Q: The target is the B5 domain of the phenylalanine–tRNA ligase beta subunit from Haemophilus ducreyi: PKQPIIRLRRTKLDSVIGHYIEDRLVTDILVRLGLNVTCENDGWIATVPSWRFDLEIEEDLIEEIARIYGYNRIPN

The starting nanobody, numbered sequentially like the target, is: EVQLVESGGGLVQPGRSLTLSCAASGFTISNYLMGWYRQAPGKQRELVAAIKDGSAVYADSVKGRFTISRDNAKNSIYLQMNSLRPEDTALYYCARNDDARYGNSAYYWGQGTQVTVSS

Predicted starting complex, target first:
Amino acid sequence: PKQPIIRLRRTKLDSVIGHYIEDRLVTDILVRLGLNVTCENDGWIATVPSWRFDLEIEEDLIEEIARIYGYNRIPN
Amino acid sequence: EVQLVESGGGLVQPGRSLTLSCAASGFTISNYLMGWYRQAPGKQRELVAAIKDGSAVYADSVKGRFTISRDNAKNSIYLQMNSLRPEDTALYYCARNDDARYGNSAYYWGQGTQVTVSS
Repeated sequence: PKQPIIRLRRTKLDSVIGHYIEDRLVTDILVRLGLNVTCENDGWIATVPSWRFDLEIEEDLIEEIARIYGYNRIPN
Repeated sequence: EVQLVESGGGLVQPGRSLTLSCAASGFTISNYLMGWYRQAPGKQRELVAAIKDGSAVYADSVKGRFTISRDNAKNSIYLQMNSLRPEDTALYYCARNDDARYGNSAYYWGQGTQVTVSS
């Protein structure tokens, strides 16, 4: 099969977003994006379905998380 | 019964290489995300490498030095460890990772194989 796996690092996500998003919410976003997800102590491993050609690297996942989180943003 | 049996650990000098093996039984490894993890004394178990199909990911600390591979005919995964350093000293575990929808607490682990890198 042609399903890549992508490692999403907690530190990289936090750095790019500039805000902590709890693990359960990140996992939920990734699952709702159609990914199979394994949670790790310092991140996630995502298996990308073959129809998501737009998701190839860690930064692609971070962009989708930022978009969805921003849409559902929590007031400071 | 799902079983994972690691082998290939040992005592080696810095800069040398080792190959770890993990033989799986009770399931077909090609259907799952398989991984190598390690735990050094006083530290949490951490991901080293994971593989599914032809795709692999690595911890930053081992990129360029370690290579995970899979042999479906032998129902086994391997970890080629080159340029070993003292900080690679740990108990290395083979694991079958389940999808997060079922919780990460459903890992299947072997008993581990010790790798010690020391002069």

A: All structures and binding effects here are predictions from scoring modelled interfaces, not measurements.

Q: The binder's A59, in CDR2, only grazes target R7. What does A59Y do?

A: It ranks about level with the starting design, which remains the reference. The tyrosine rests against R7, while binder R45 loses its backbone hydrogen bond to target N41. The gain and loss may offset each other.

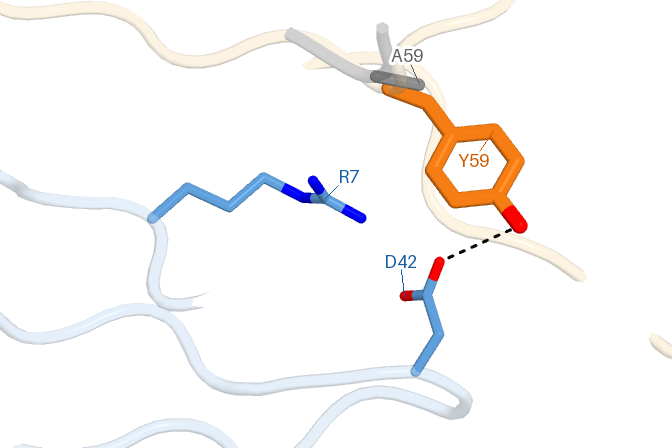
A59Y is shown with the old side chain gray, the new one orange, and target R7 and D42 blue. Each close-up shows one of several predicted models, with close polar atoms joined by dashes; the text counts only contacts that most of the models share.

Q: What about S55G/Y58I/A59F/R101Y? S55 meets target P4 and the I5 backbone, Y58 and A59 brush target R7, and R101 touches target V31 and hydrogen-bonds to N36.

A: Predicted affinity is far lower. The mutant cannot be placed reliably on the target, so there are no contacts to show which mutation is responsible.

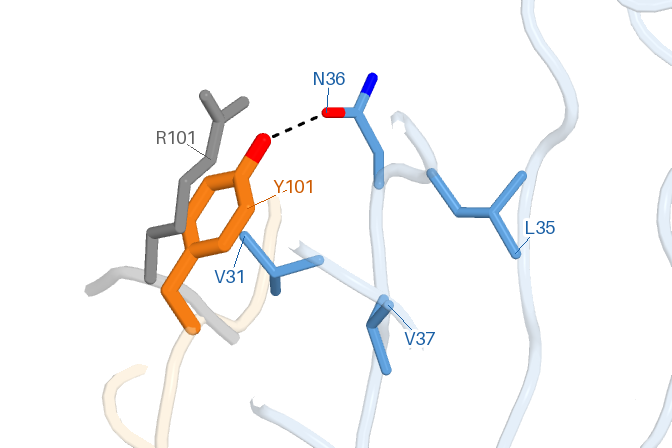
R101Y is shown with target V31, L35, N36 and V37.

Q: And V57T/Y58N/R101Y/Y107N? Besides changing Y58 and R101, it replaces V57, which lies against target I5, I6, R7 and I45, and Y107, which contacts target T38, C39 and E40.

A: It ranks far worse, with no dependable binding geometry. Threonine may be too polar for the target's isoleucines, but the other mutations could matter as much.

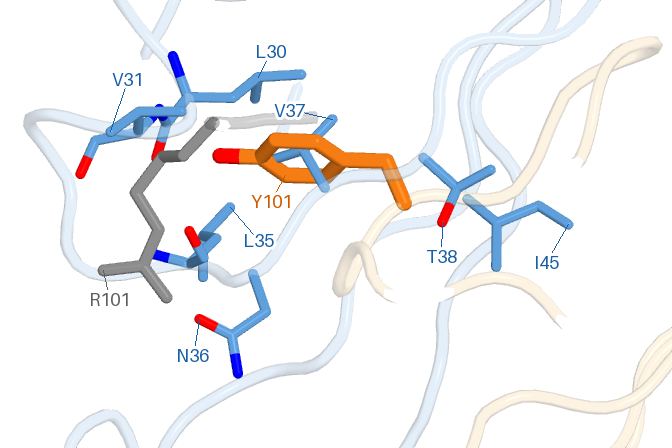
R101Y is overlaid on the reference pose near target V31 and N36.

Q: A50G/S55Q/V57I/D98F changes S55 and V57 together. A50 lightly touches target I5 and I45, and D98 makes a backbone hydrogen bond to target T38. How does it fare?

A: It scores far below the reference, and its placement is uncertain. Larger side chains at 55 and 57 might crowd the target around P4 and I5.

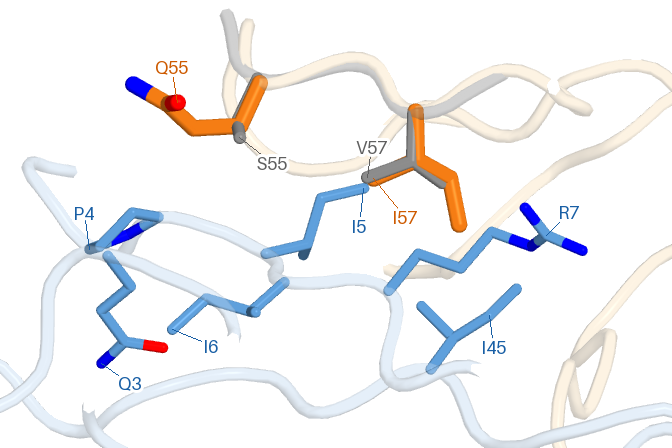
V57I and S55Q are overlaid on the reference pose beside target P4, I5, R7 and I45.

Q: In CDR3, A100 sits against target V37, and their backbones share a hydrogen bond. What happens with A100S?

A: Predicted affinity is higher, and this mutant becomes the reference. Serine keeps the backbone bond but not the packing. Binder L33 also loses contact with target I45, and binder R101 its hydrogen bond to target N36, so the contacts do not explain the gain.

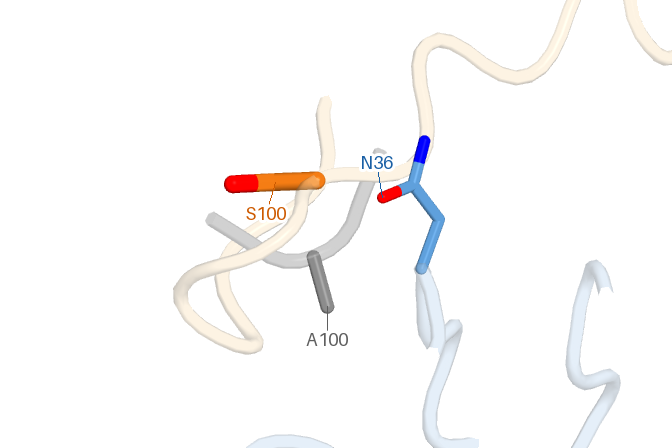
A100S is shown near target N36, with the old binder laid onto the new pose.

Q: What of D53L/S100D/Y102L/S105F? D53 leans on target K2, S100 holds that backbone bond, Y102 skims target V31, and S105 grazes target V37 and T38.

A: This is a much poorer predicted binder, and no trustworthy complex emerges. The effects of the added charge at 100 and the new hydrophobic groups cannot be separated.

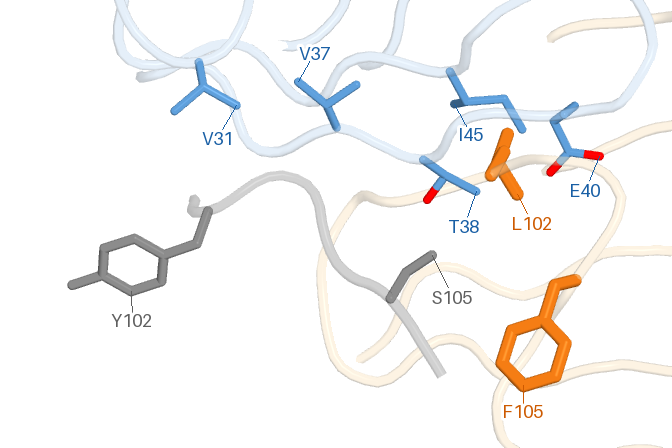
S105F and Y102L are overlaid on the reference pose near target V31, V37 and T38.

Q: And S105G alone, given how lightly that serine touches target V37 and T38?

A: It ranks worse. Glycine makes no lasting contact with the target. Either the light touch is useful here, or the extra flexibility may unsettle this version of CDR3.

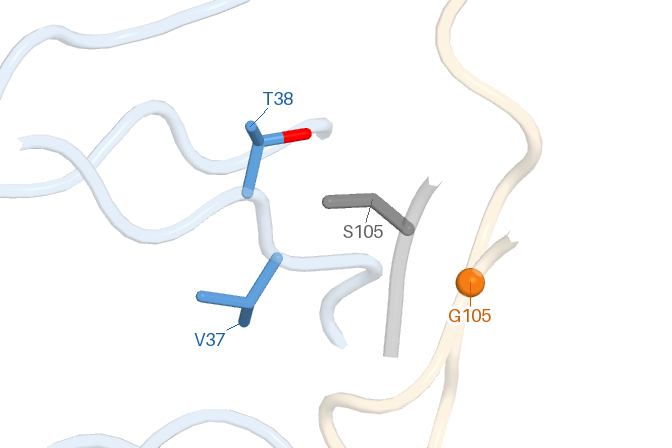
S105G is shown beside target V37 and T38.

Q: How about D99G/R101S/G103I? D99 rests on target N36 and hydrogen-bonds to T47. R101 now only brushes target V31, L35 and N36, and G103 skims target T27 and V37.

A: It is far inferior by the score, with no reliable placement. Adding one glycine and removing another could reshape CDR3, though that is conjecture.

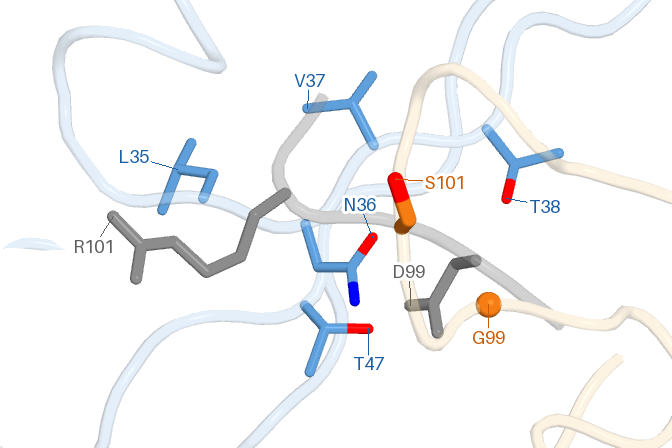
D99G and R101S are shown with target L35, N36 and T47.

Q: In A50S/D53K/G103L/Y107S, A50 and G103 have only marginal contacts, D53 touches target K2, and Y107 hydrogen-bonds to target E40. What follows?

A: Predicted affinity is much lower, and the binding geometry is unresolved. A lysine near target K2 may be repelled, and serine may be too short to reach E40, but neither is tested alone.

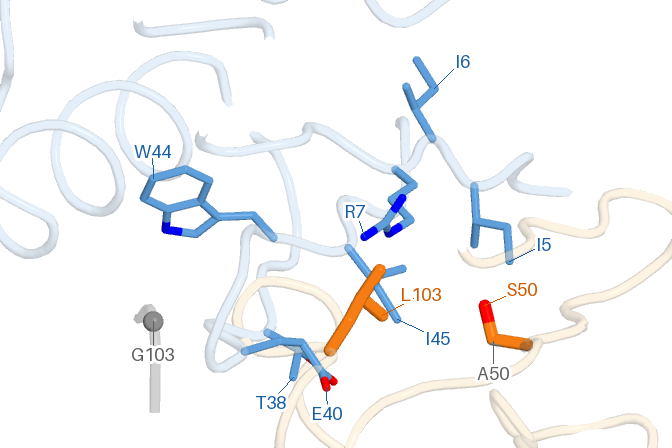
G103L and A50S are overlaid on the reference pose with target I5, T38, E40 and I45.

Q: L33T/D53N/Y58F/S100N reaches into CDR1, where L33 lies against target I5. The others touch target K2, R7 and V37, respectively. Where does it rank?

A: Far below the reference. Without a credible model of the complex, the cause stays open; losing leucine's hydrophobic surface is one possibility.

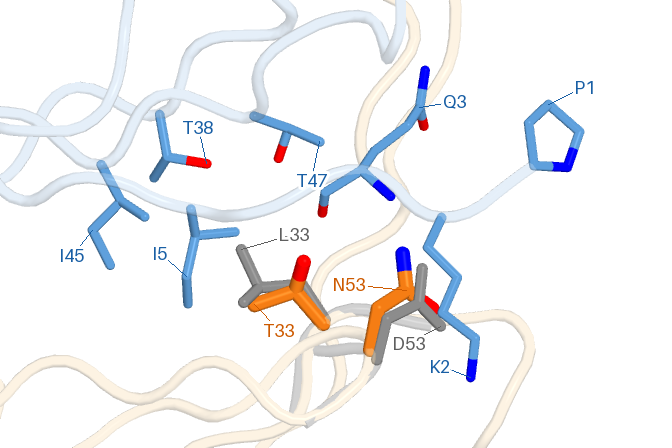
L33T and D53N are overlaid on the reference pose near target K2, I5 and I45.

Q: What about D99P/R101S/S105G/Y107K? D99 contacts target N36 and T47, R101 and S105 touch the target only lightly, and Y107 hydrogen-bonds to target E40.

A: It is a better predicted binder, and all four mutations join A100S in the reference. K107 forms a salt bridge with target E40 and a hydrogen bond to the C39 backbone, while binder L33 regains target I45. P99 and S101 make faint contacts, and G105 has no steady one. Charge pairing is a plausible reason, although nothing isolates it. S105G, unfavorable alone, may be tolerated or simply outweighed here.

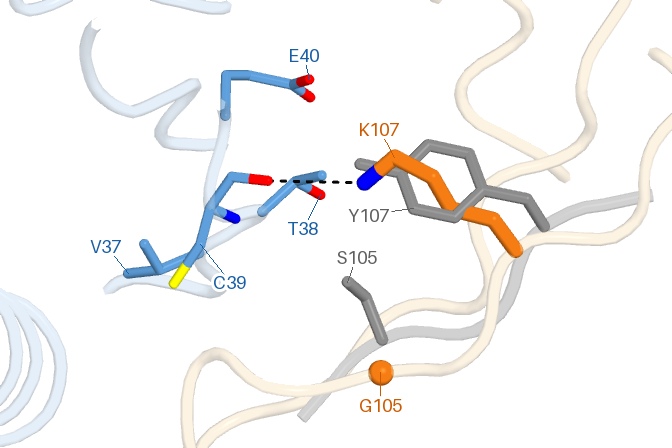
Y107K and S105G are shown with target V37, T38, C39 and E40.

Q: Binder Y58 now makes a backbone hydrogen bond to target R7, which A59 grazes, and binder N97 rests on target T38. What does Y58E/A59W/N97L do?

A: It scores far below the reference. Tryptophan spreads over target R7, N41 and I45, but E58 loses the backbone bond and L97 leaves T38. Binder L33 and V57 also lose target I45 and I6, respectively. Since tyrosine is tolerated at 59 in the starting design, the likelier problems are tryptophan's greater bulk or the other mutations.

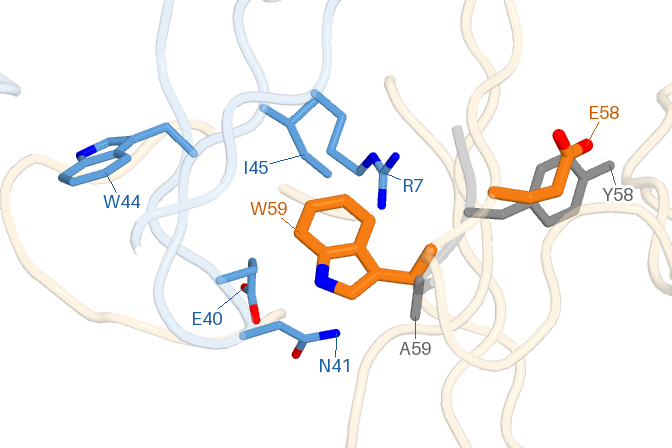
A59W and Y58E are shown with target R7, N41 and I45.

Q: And K52Q/N104D/A106K? K52 lies against target T47, while N104 and A106 have no persistent target contact.

A: This mutant ranks better and becomes the reference. Q52 hydrogen-bonds to T47, and the other two positions still lack steady contacts. A neutral amide may suit the threonine better than lysine does, though indirect effects from CDR3 remain possible.

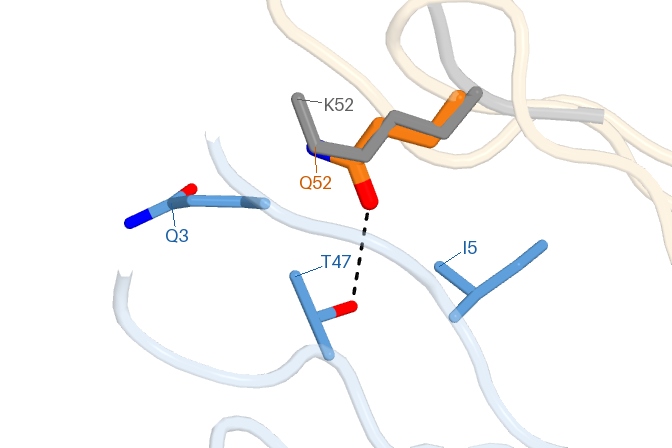
K52Q is shown with target Q3, I5 and T47.

Q: In I29V/A56I/N97I/D104N, A56 brushes target I5 and N97 sits on target T38, while I29 and D104 make no regular contact. How does it compare?

A: Predicted affinity is lower. I56 and I97 touch much what their predecessors do. Despite some new contacts elsewhere, binder L33 loses target T38 and I45, and binder Q52 its bond to target T47, suggesting an unfavorable shift in the fit.

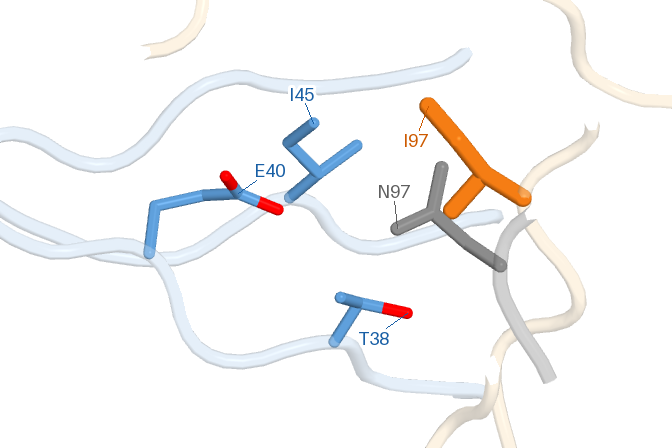
N97I is shown with target T38, E40 and I45.

Q: What about Q52L/S55Y/V57M? Q52 bonds to target T47, S55 meets target P4 and the I5 backbone, and V57 nestles among target I5, I6, R7 and I45.

A: It is inferior by the score. L52 contacts target I5 and T47, and Y55 target K2 and P4, but both lose their hydrogen bonds. M57 keeps only target I5 and R7, and binder D60 loses its salt bridge to R7. The new packing apparently fails to repay those losses.

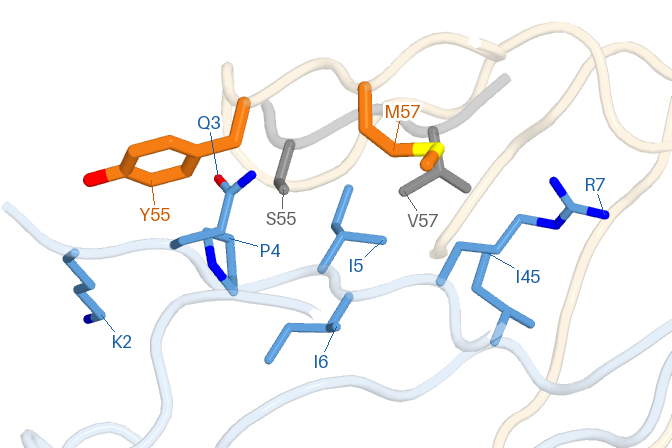
S55Y and V57M are shown with target K2, P4, I5 and R7.

Q: A56 has just that glancing contact with target I5. What does A56V do alone?

A: It ranks worse. Valine still only grazes I5, and binder L33 loses target T38. A branched side chain here may disturb the fit without adding useful contact, consistent with the mutant containing A56I.

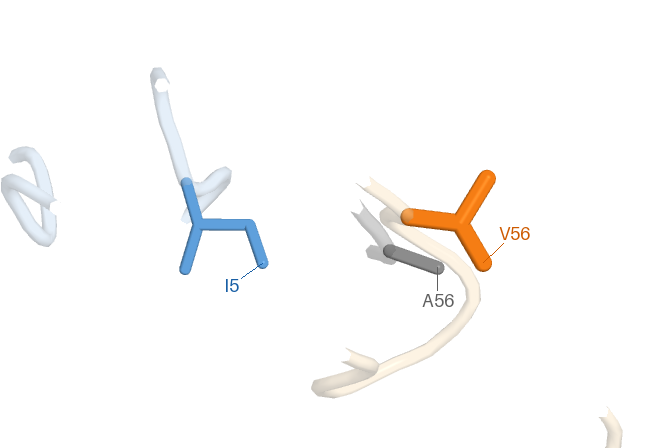
A56V is shown beside target I5.

Q: Binder L33 lies against target I5, T38 and I45. And L33Y?

A: Predicted affinity is far lower. Tyrosine keeps I5 and I45 and hydrogen-bonds to T38. However, binder Q52 loses its bond to target T47, and binder V57 and N97 lose target I45 and T38, respectively. The ring probably takes more room than the site allows, gaining a bond at its neighbors' expense.

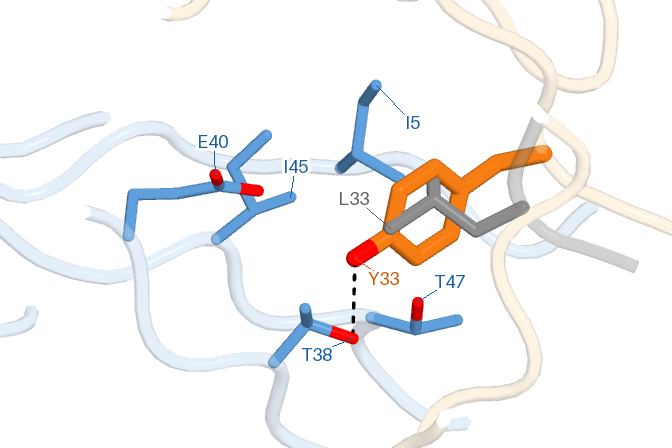
L33Y is shown with target I5, T38, I45 and T47.

Q: How does S55Y/G103Y/K107S fare? S55 bonds to the target's I5 backbone, G103 skims target T27 and C39, and K107 pairs with target E40.

A: It is a much poorer predicted binder. Y55 covers target K2 through I5 but lacks the hydrogen bond, Y103 only brushes target R24, and S107 has no stable contact. Losing the salt bridge and serine's bond at 55 may both contribute.

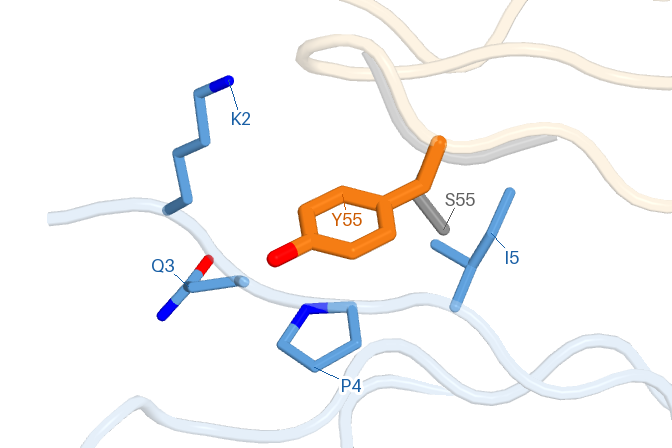
S55Y is shown with target K2, Q3, P4 and I5.

Q: And L33V/D53R/V57A? L33 and V57 both contact target I5 and I45, among others, while D53 now grazes target P1 and Q3.

A: It ranks far worse. All three new residues make only faint contacts, and binder D60 loses its salt bridge to target R7. The shorter side chains at 33 and 57 probably leave the target's isoleucines poorly covered.

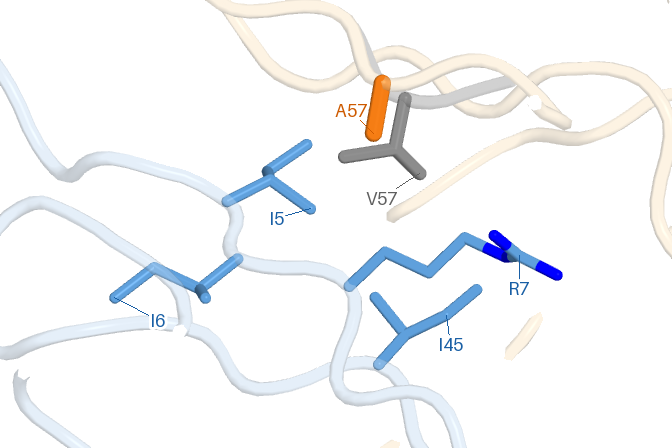
V57A is shown with target I5, I6, R7 and I45.

Q: Which design ranks best overall?

A: The one carrying K52Q/D99P/A100S/R101S/N104D/S105G/A106K/Y107K. It scores far above the start, and its interface is predicted with moderate confidence. Its sequence is: EVQLVESGGGLVQPGRSLTLSCAASGFTISNYLMGWYRQAPGKQRELVAAIQDGSAVYADSVKGRFTISRDNAKNSIYLQMNSLRPEDTALYYCARNDPSSYGDGKKYWGQGTQVTVSS

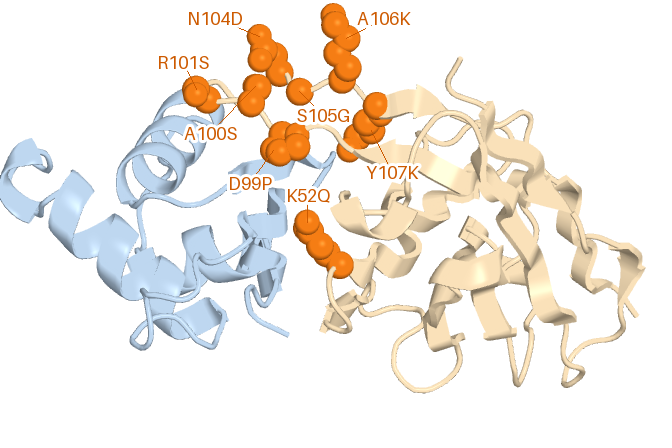
The final complex shows the target in pale blue and the binder in pale orange, with side chains that differ from the start as orange spheres.

Q: What does this target want from a binder?

A: The predictions favor medium-sized aliphatic side chains over target I5 and I45, supplied by binder L33, V57 and framework L47. Around them they favor compact or neutral polar residues: S55 bonding to the target's I5 backbone, Q52 bonding to target T47, and N97 against target T38. Serine is preferred to alanine at 100, for unclear reasons.

Charges are complementary in the best model, with binder K107 at target E40 and binder D60 at target R7 and R9. Binder Y37 also hydrogen-bonds to E40. Positions 37, 47 and 60 are never varied, and most other preferences rest on combined mutations.

The clearest things to avoid are tyrosine at 33 and valine at 56, each unfavorable alone. The predictions also disfavor mutants that shrink 33 and 57, or that trade the polar bonds at 52, 55 and 107 for extra bulk or shorter reach.